Scientist: The target is the bacterial small ribosomal subunit protein bS18: MNKKSGRDSGLAMPKRRKSDPLVAAKIEFVDYKDVNLLRKFLSESGKILPARITGTSRTNQRMITKAIKRARAIGLLPFSGNS

The starting antibody Fv, numbered sequentially along each chain, is: VH: QVQLVQSGAEVKKPGSSVKVSCKASGGSISNLVISWVRQAPGQGLEWMGWILPALGQANYAQKFQGRVIITADESSNTAYMELNSLKSEDTAVYYCAKINLESDSDDDDDWVFIFDIWGQGTMVTVSS VL: DIVLTQTPLSLPVSLGDQASISCRSSQSLVSSNGINFLHWYLQKPGQSPKLLIYKGSTRASGVPDRFSGSGSGTDFTLKISRVEAEDLGVYFCSQDTRDHPITFGAGTKLELK

Predicted structure:
Amino acid sequence: MNKKSGRDSGLAMPKRRKSDPLVAAKIEFVDYKDVNLLRKFLSESGKILPARITGTSRTNQRMITKAIKRARAIGLLPFSGNS
Amino acid sequence: QVQLVQSGAEVKKPGSSVKVSCKASGGSISNLVISWVRQAPGQGLEWMGWILPALGQANYAQKFQGRVIITADESSNTAYMELNSLKSEDTAVYYCAKINLESDSDDDDDWVFIFDIWGQGTMVTVSS
Amino acid sequence: DIVLTQTPLSLPVSLGDQASISCRSSQSLVSSNGINFLHWYLQKPGQSPKLLIYKGSTRASGVPDRFSGSGSGTDFTLKISRVEAEDLGVYFCSQDTRDHPITFGAGTKLELK
Repeated sequence: MNKKSGRDSGLAMPKRRKSDPLVAAKIEFVDYKDVNLLRKFLSESGKILPARITGTSRTNQRMITKAIKRARAIGLLPFSGNS
Repeated sequence: QVQLVQSGAEVKKPGSSVKVSCKASGGSISNLVISWVRQAPGQGLEWMGWILPALGQANYAQKFQGRVIITADESSNTAYMELNSLKSEDTAVYYCAKINLESDSDDDDDWVFIFDIWGQGTMVTVSS
Repeated sequence: DIVLTQTPLSLPVSLGDQASISCRSSQSLVSSNGINFLHWYLQKPGQSPKLLIYKGSTRASGVPDRFSGSGSGTDFTLKISRVEAEDLGVYFCSQDTRDHPITFGAGTKLELK
């Protein structure tokens, strides 16, 4: 968070802003076989979490969604009860 | 099914901090979206923020940005809310609640966030 | 922020009465697909809130069919066809419209006259 944003609280706490978890982890390609990574983007019922919750960019959200759907198709991840 | 159990009531002085815990049972907290909501006496409900423990990032309502820290410890299956620089107007019952995500379509714009499981609440009284 | 205005703030009833509670939003809560981001909770005395109705009209699991929700966009109504003692408490509407913080109405206290 830069100093000019005007979102700085003034409480000398670390800046808290939503960031893309894939960018933070320096992941440019999502491997659909990496179930430990993909599972972090699923709700308790197995639904793909929306970017509003995860902070994932639009591009990375599409990549995560595609990887999860592929993993489901070959049995690596469960389908949700409501999807 | 998941149950959420919160730490006990606290009495605090202005300027101090409080840290309320919210322990999950009946399931792992890792993929739950845990939100914090408060209710001042005789007042309505006020959303403070949420955390997804699996990703470790919290999201805060702008009103509380900079004063609240929401964290989670997957090993103890517990979420926490810490509120700093307490004032008398922070006197409230603080709830943790699980967000359940519902959608009738594949459109990202149609997700609804509902609070389906609530902790019992933690009374925090700030008095001089 | 989206303001939810509930009326009335206090609703005295006798058991067996019909009850009607209104929630009006400062902005539309309906998506282009017809999904209403408006939900209803009941908080019984000394208890945590409990979900009753979501998406304007869908009853949560275990909620009796005497509870119904209606409305779309900016005007929403919760109705109880025959009030029972277990229905007493404070009713809150809530919204989670995309790109806005979650907000709640001030509540409607359903109480015996």

All structures and binding effects here are computed, not measured.

Scientist: The first round combines VH L55F, VH K98E and VL D96E. What do the original residues touch?

Colleague: VH L55 rests against target P21, K40, F41 and T54. VH K98 forms a salt bridge with target E44, and VL D96 has both a salt bridge and a backbone hydrogen bond to target R52. Predicted binding is greatly reduced, and no reliable bound arrangement emerges. Placing an acid opposite E44 is a plausible cause, though the three mutations aren't separated.

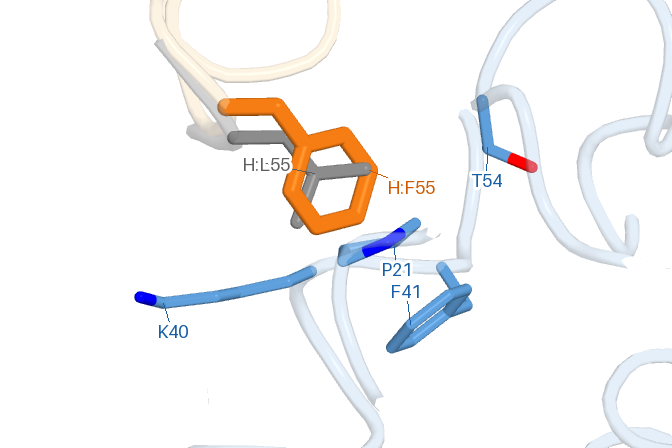
VH L55F near target P21, K40, F41 and T54, with the old side chain gray, the new one orange and target residues blue. Throughout, dashed lines are the polar contacts of just the one model drawn; the discussion ignores those that don't recur across predictions.

Scientist: What about VH N59H, where the asparagine only grazes target R52?

Colleague: Predicted binding is essentially unchanged. The histidine makes no lasting contact, so this position seems peripheral.

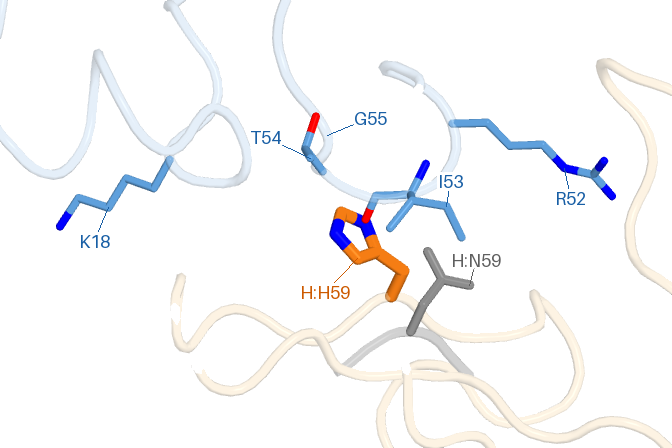
VH N59H with target K18, R52, I53, T54 and G55.

Scientist: Next come VH A54E, L55E and N100K together.

Colleague: A54 lies against target K40, L55 occupies the patch around target F41, and N100 has no stable contact. The variant scores far below the starting design and cannot be placed with confidence. Acids might seem suited to this basic target, but burying charge against a largely nonpolar patch is probably costly. The added lysine may contribute too.

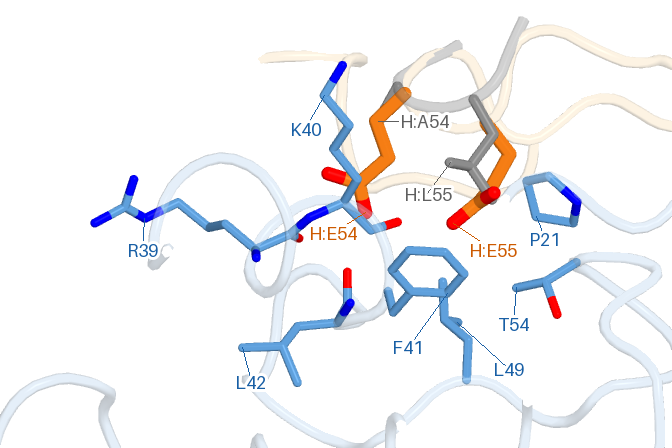
VH A54E and L55E laid onto the earlier pose, near target P21, K40, F41 and T54.

Scientist: And VH L101F with VL I102M?

Colleague: L101 brushes target S43, K47, L49, P50 and I53, while I102 has no steady contact. The modelled interaction stays about as strong. F101 sits more firmly against the first four and makes a backbone hydrogen bond to K47; M102 stays out of contact. Extra contact evidently need not bring a gain.

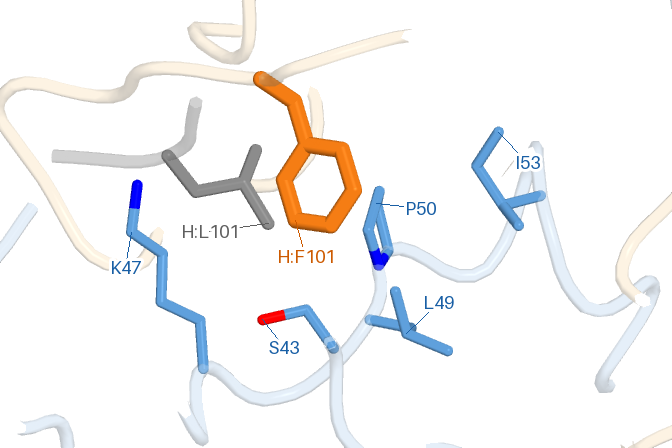
VH L101F with target S43, K47, L49, P50 and I53.

Scientist: VH F113G removes a ring that lies against target P50, R52 and I53. What happens?

Colleague: It scores level with the starting design. Glycine loses those contacts, the binder repositions, and VH V33 leaves target I53. The contacts don't explain this tolerance, but the ring appears dispensable.

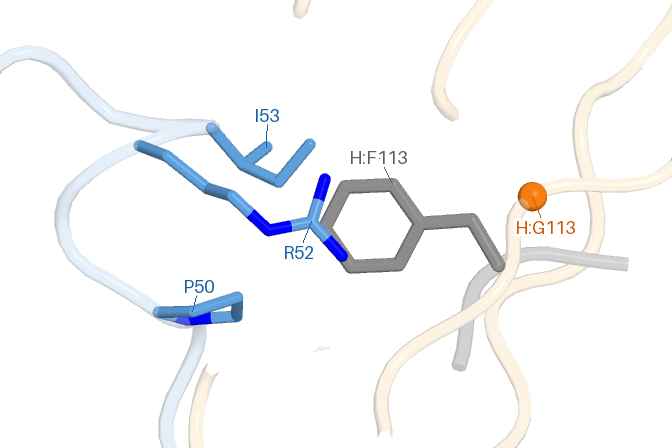
VH F113G with target P50, R52 and I53.

Scientist: Now VH L55F returns, paired with VH L52I.

Colleague: L52 touches target L49 and I53, beside L55's patch. This pair is computed to be unfavorable. F55 keeps the leucine's partners, but I52 trades L49 for T54, and VH F113 loses target P50 as the binder moves. Earlier branching at 52 or extra bulk at 55 may spoil the fit.

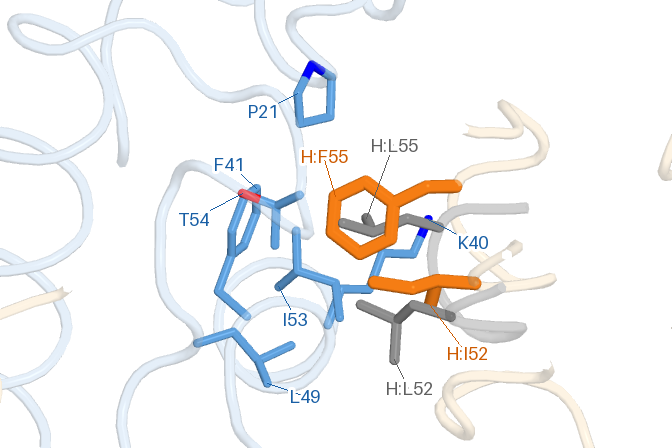
VH L52I and L55F with target P21, K40, F41, L49, I53 and T54.

Scientist: How does VH W50D fare with VL H100V?

Colleague: W50 leans on target I53, and H100 has no regular partner. Predicted binding hardly changes. Neither replacement holds a contact, but the binder resettles and VL T97 gains a backbone hydrogen bond to target R52, perhaps offsetting the lost ring.

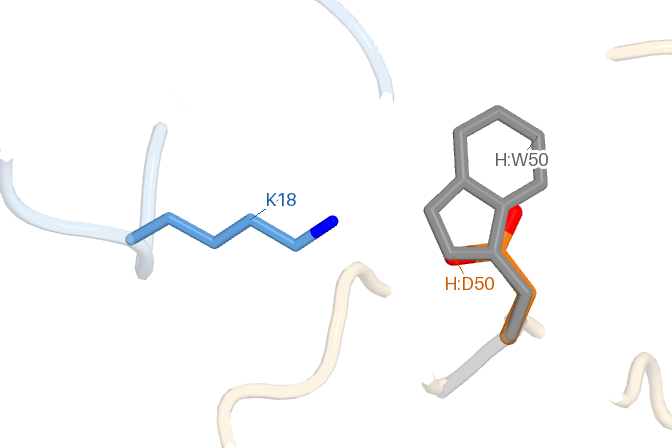
VH W50D near target K18, with the old binder laid onto the new pose.

Scientist: VH E102Q neutralizes an acid in marginal contact with target K47. Does that matter?

Colleague: It scores about the same as the starting design. Glutamine has no persistent contact, and the original charge apparently adds little.

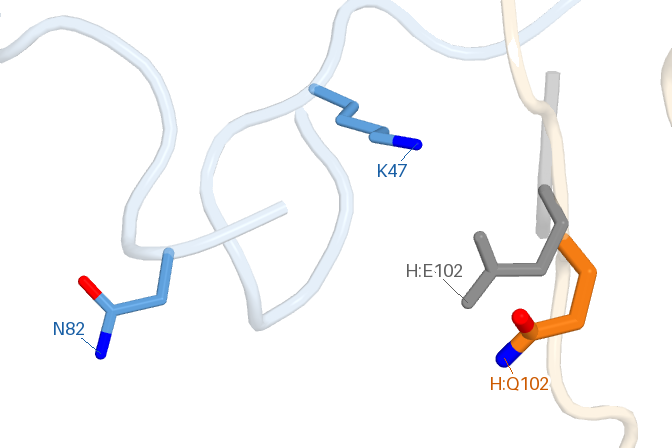
VH E102Q with target K47 and N82.

Scientist: What if that glutamate changes through VH E102D, alongside VH G56D?

Colleague: G56 has no steady contact, and E102 has only that faint one with K47. The pair is computed to be favorable and becomes the best design so far. Neither aspartate engages the target consistently, so contacts don't explain the gain. Added negative charge could attract this basic protein from a distance, but neither mutation can be credited alone.

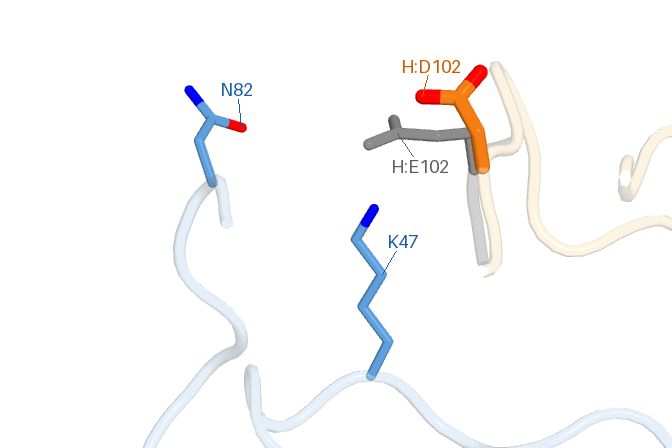
VH E102D with target K47 and N82.

Scientist: On that background, what do VH A54L and K98D do?

Colleague: A54 adjoins target K40, and K98 pairs with target E44. This is expected to be a much weaker binder, with no dependable docking. As in the first round, an acid replaces the lysine and probably repels E44. Leucine could also crowd the alanine's site.

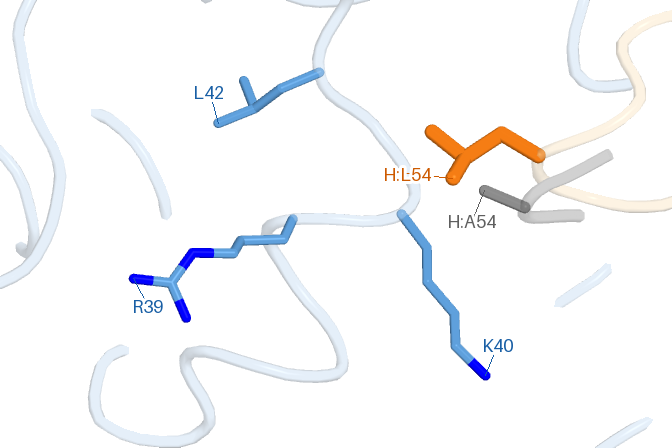
VH A54L with target R39, K40 and L42.

Scientist: Next is VH W111T on its own.

Colleague: The tryptophan now contacts target K47 and P50, and its backbone hydrogen-bonds to target R52. The modelled interaction gets stronger, making this the best design so far. Threonine has no stable contact, but the binder shifts and VH N31 reaches target S43. Removing the bulky ring may allow better seating.

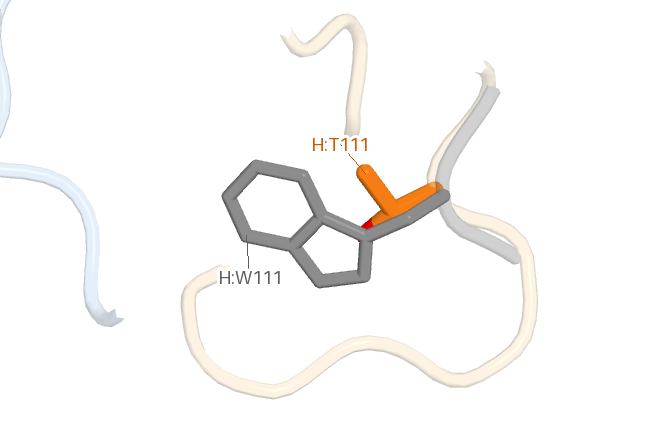
VH W111T, with the old binder laid onto the new pose and no target residue close enough to draw.

Scientist: How about VH N100R, VH L101V and VL R98P?

Colleague: N100 has no steady partner, L101 skims the target around L49 and P50, and R98 grazes target R52. Predicted binding is about unchanged, so these aren't kept. R100 meets target S83, P98 settles against R52, and V101 remains in light contact. VH T111 gains a backbone hydrogen bond to R52 while VH N31 loses S43, so gains and losses may cancel.

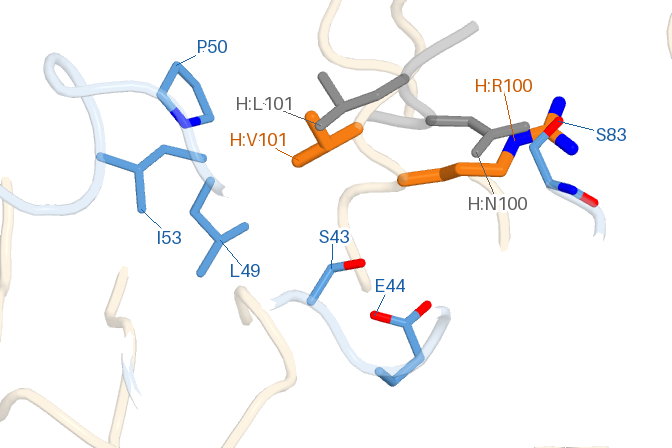
VH N100R and L101V with target S43, E44, L49, P50, I53 and S83.

Scientist: VL R98P appears again, this time with VH L52Y and F113L.

Colleague: L52 touches target L49 and I53, F113 covers target P50, R52 and I53, and R98 again just reaches R52. The combination scores above the best design so far and replaces it.

Y52 keeps the leucine's partners, adds contact with target K40, and hydrogen-bonds to the backbone of K40 and L42. L113 and P98 both lie against R52. In the adjusted pose, VH L101 presses on target K47 and VH T111 bonds to R52 through its backbone, while VH N31 loses S43. Tyrosine is an appealing explanation, offering a ring for nonpolar contact and a hydroxyl for the backbone, but it is never tested alone.

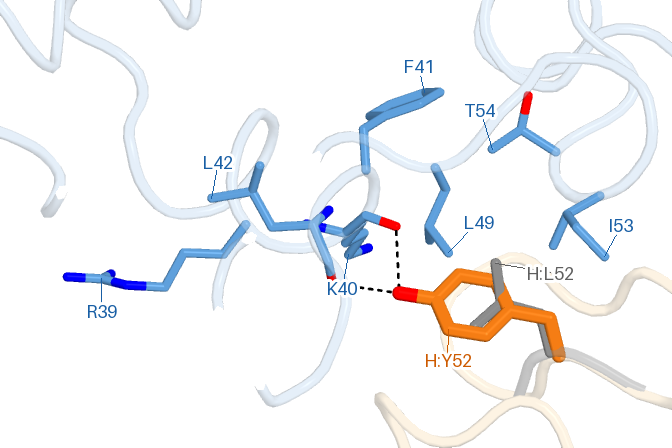
VH L52Y with target K40, L42, L49 and I53.

Scientist: What follows from VH L101V with VL N33G and H100Y?

Colleague: L101 now rests on target K47, L49 and P50; neither VL residue has a stable contact. The modelled interaction is no stronger or weaker, and the mutations are dropped. Valine loses P50, and the VL replacements stay uninvolved. As the binder moves, VH D106 forms a salt bridge with target K69 and VH D108 meets target A51. Possibly offsetting that, VH D116 approaches the like-charged target E44 and VH Y52 loses its bond to L42.

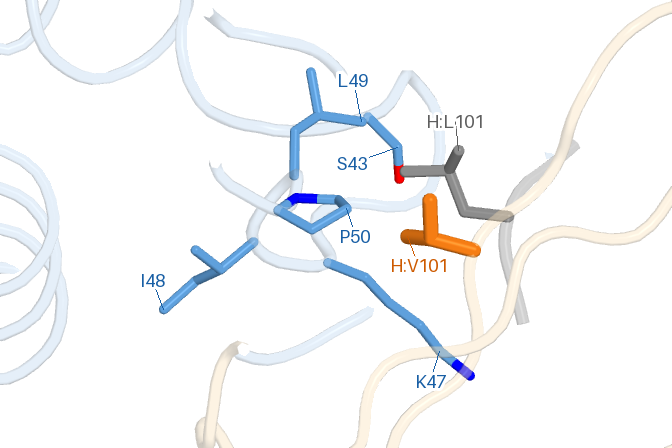
VH L101V with target S43, K47, I48, L49 and P50.

Scientist: And VH L101V with VH I114L?

Colleague: L101 starts with the same three partners, and I114 has none. This scores on a par with the best design so far, which stays. V101 keeps K47 and L49 and adds a backbone hydrogen bond to K47; L114 makes no lasting contact. The binder shifts, the K69 and A51 contacts reappear, and VH L113 picks up target P50. Position 101 seems to accept several hydrophobic sizes.

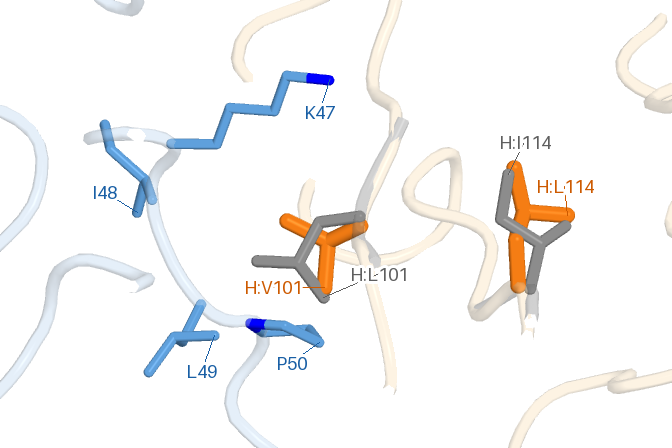
VH L101V and I114L near target K47, I48, L49 and P50, with the old binder laid onto the new pose.

Scientist: Which design is best overall?

Colleague: The one carrying VH L52Y, G56D, E102D, W111T and F113L with VL R98P. It is expected to be a much stronger binder than the start, with a confidently modelled interface: VH: QVQLVQSGAEVKKPGSSVKVSCKASGGSISNLVISWVRQAPGQGLEWMGWIYPALDQANYAQKFQGRVIITADESSNTAYMELNSLKSEDTAVYYCAKINLDSDSDDDDDTVLIFDIWGQGTMVTVSS VL: DIVLTQTPLSLPVSLGDQASISCRSSQSLVSSNGINFLHWYLQKPGQSPKLLIYKGSTRASGVPDRFSGSGSGTDFTLKISRVEAEDLGVYFCSQDTPDHPITFGAGTKLELK

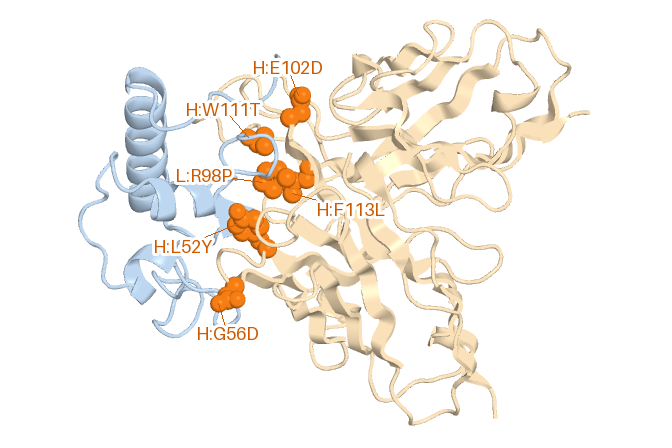
The final complex, with the target pale blue, the binder pale orange and the mutated side chains as orange spheres.

Scientist: So what does this target want from a binder?

Colleague: The predictions favor nonpolar contact framed by polar anchors. VH L55 covers target P21, K40, F41 and T54, beside the small VH A54. VH Y52 spans target L49 and I53 while bonding to the K40 and L42 backbone, and VH N31 bonds to the backbone of target R39, L42 and E44. Complementary charges pair VH K98 with target E44, VL D96 with target R52, and VH D106 with target R72.

A small residue such as threonine is favored over tryptophan at VH 111, VH 101 tolerates varied hydrophobic side chains, and the rings at VH 50 and 113 appear optional. The predictions argue against acids at VH 98, enlarging VH 54, and charge or extra bulk at VH 55, although each of those warnings comes from combined mutations.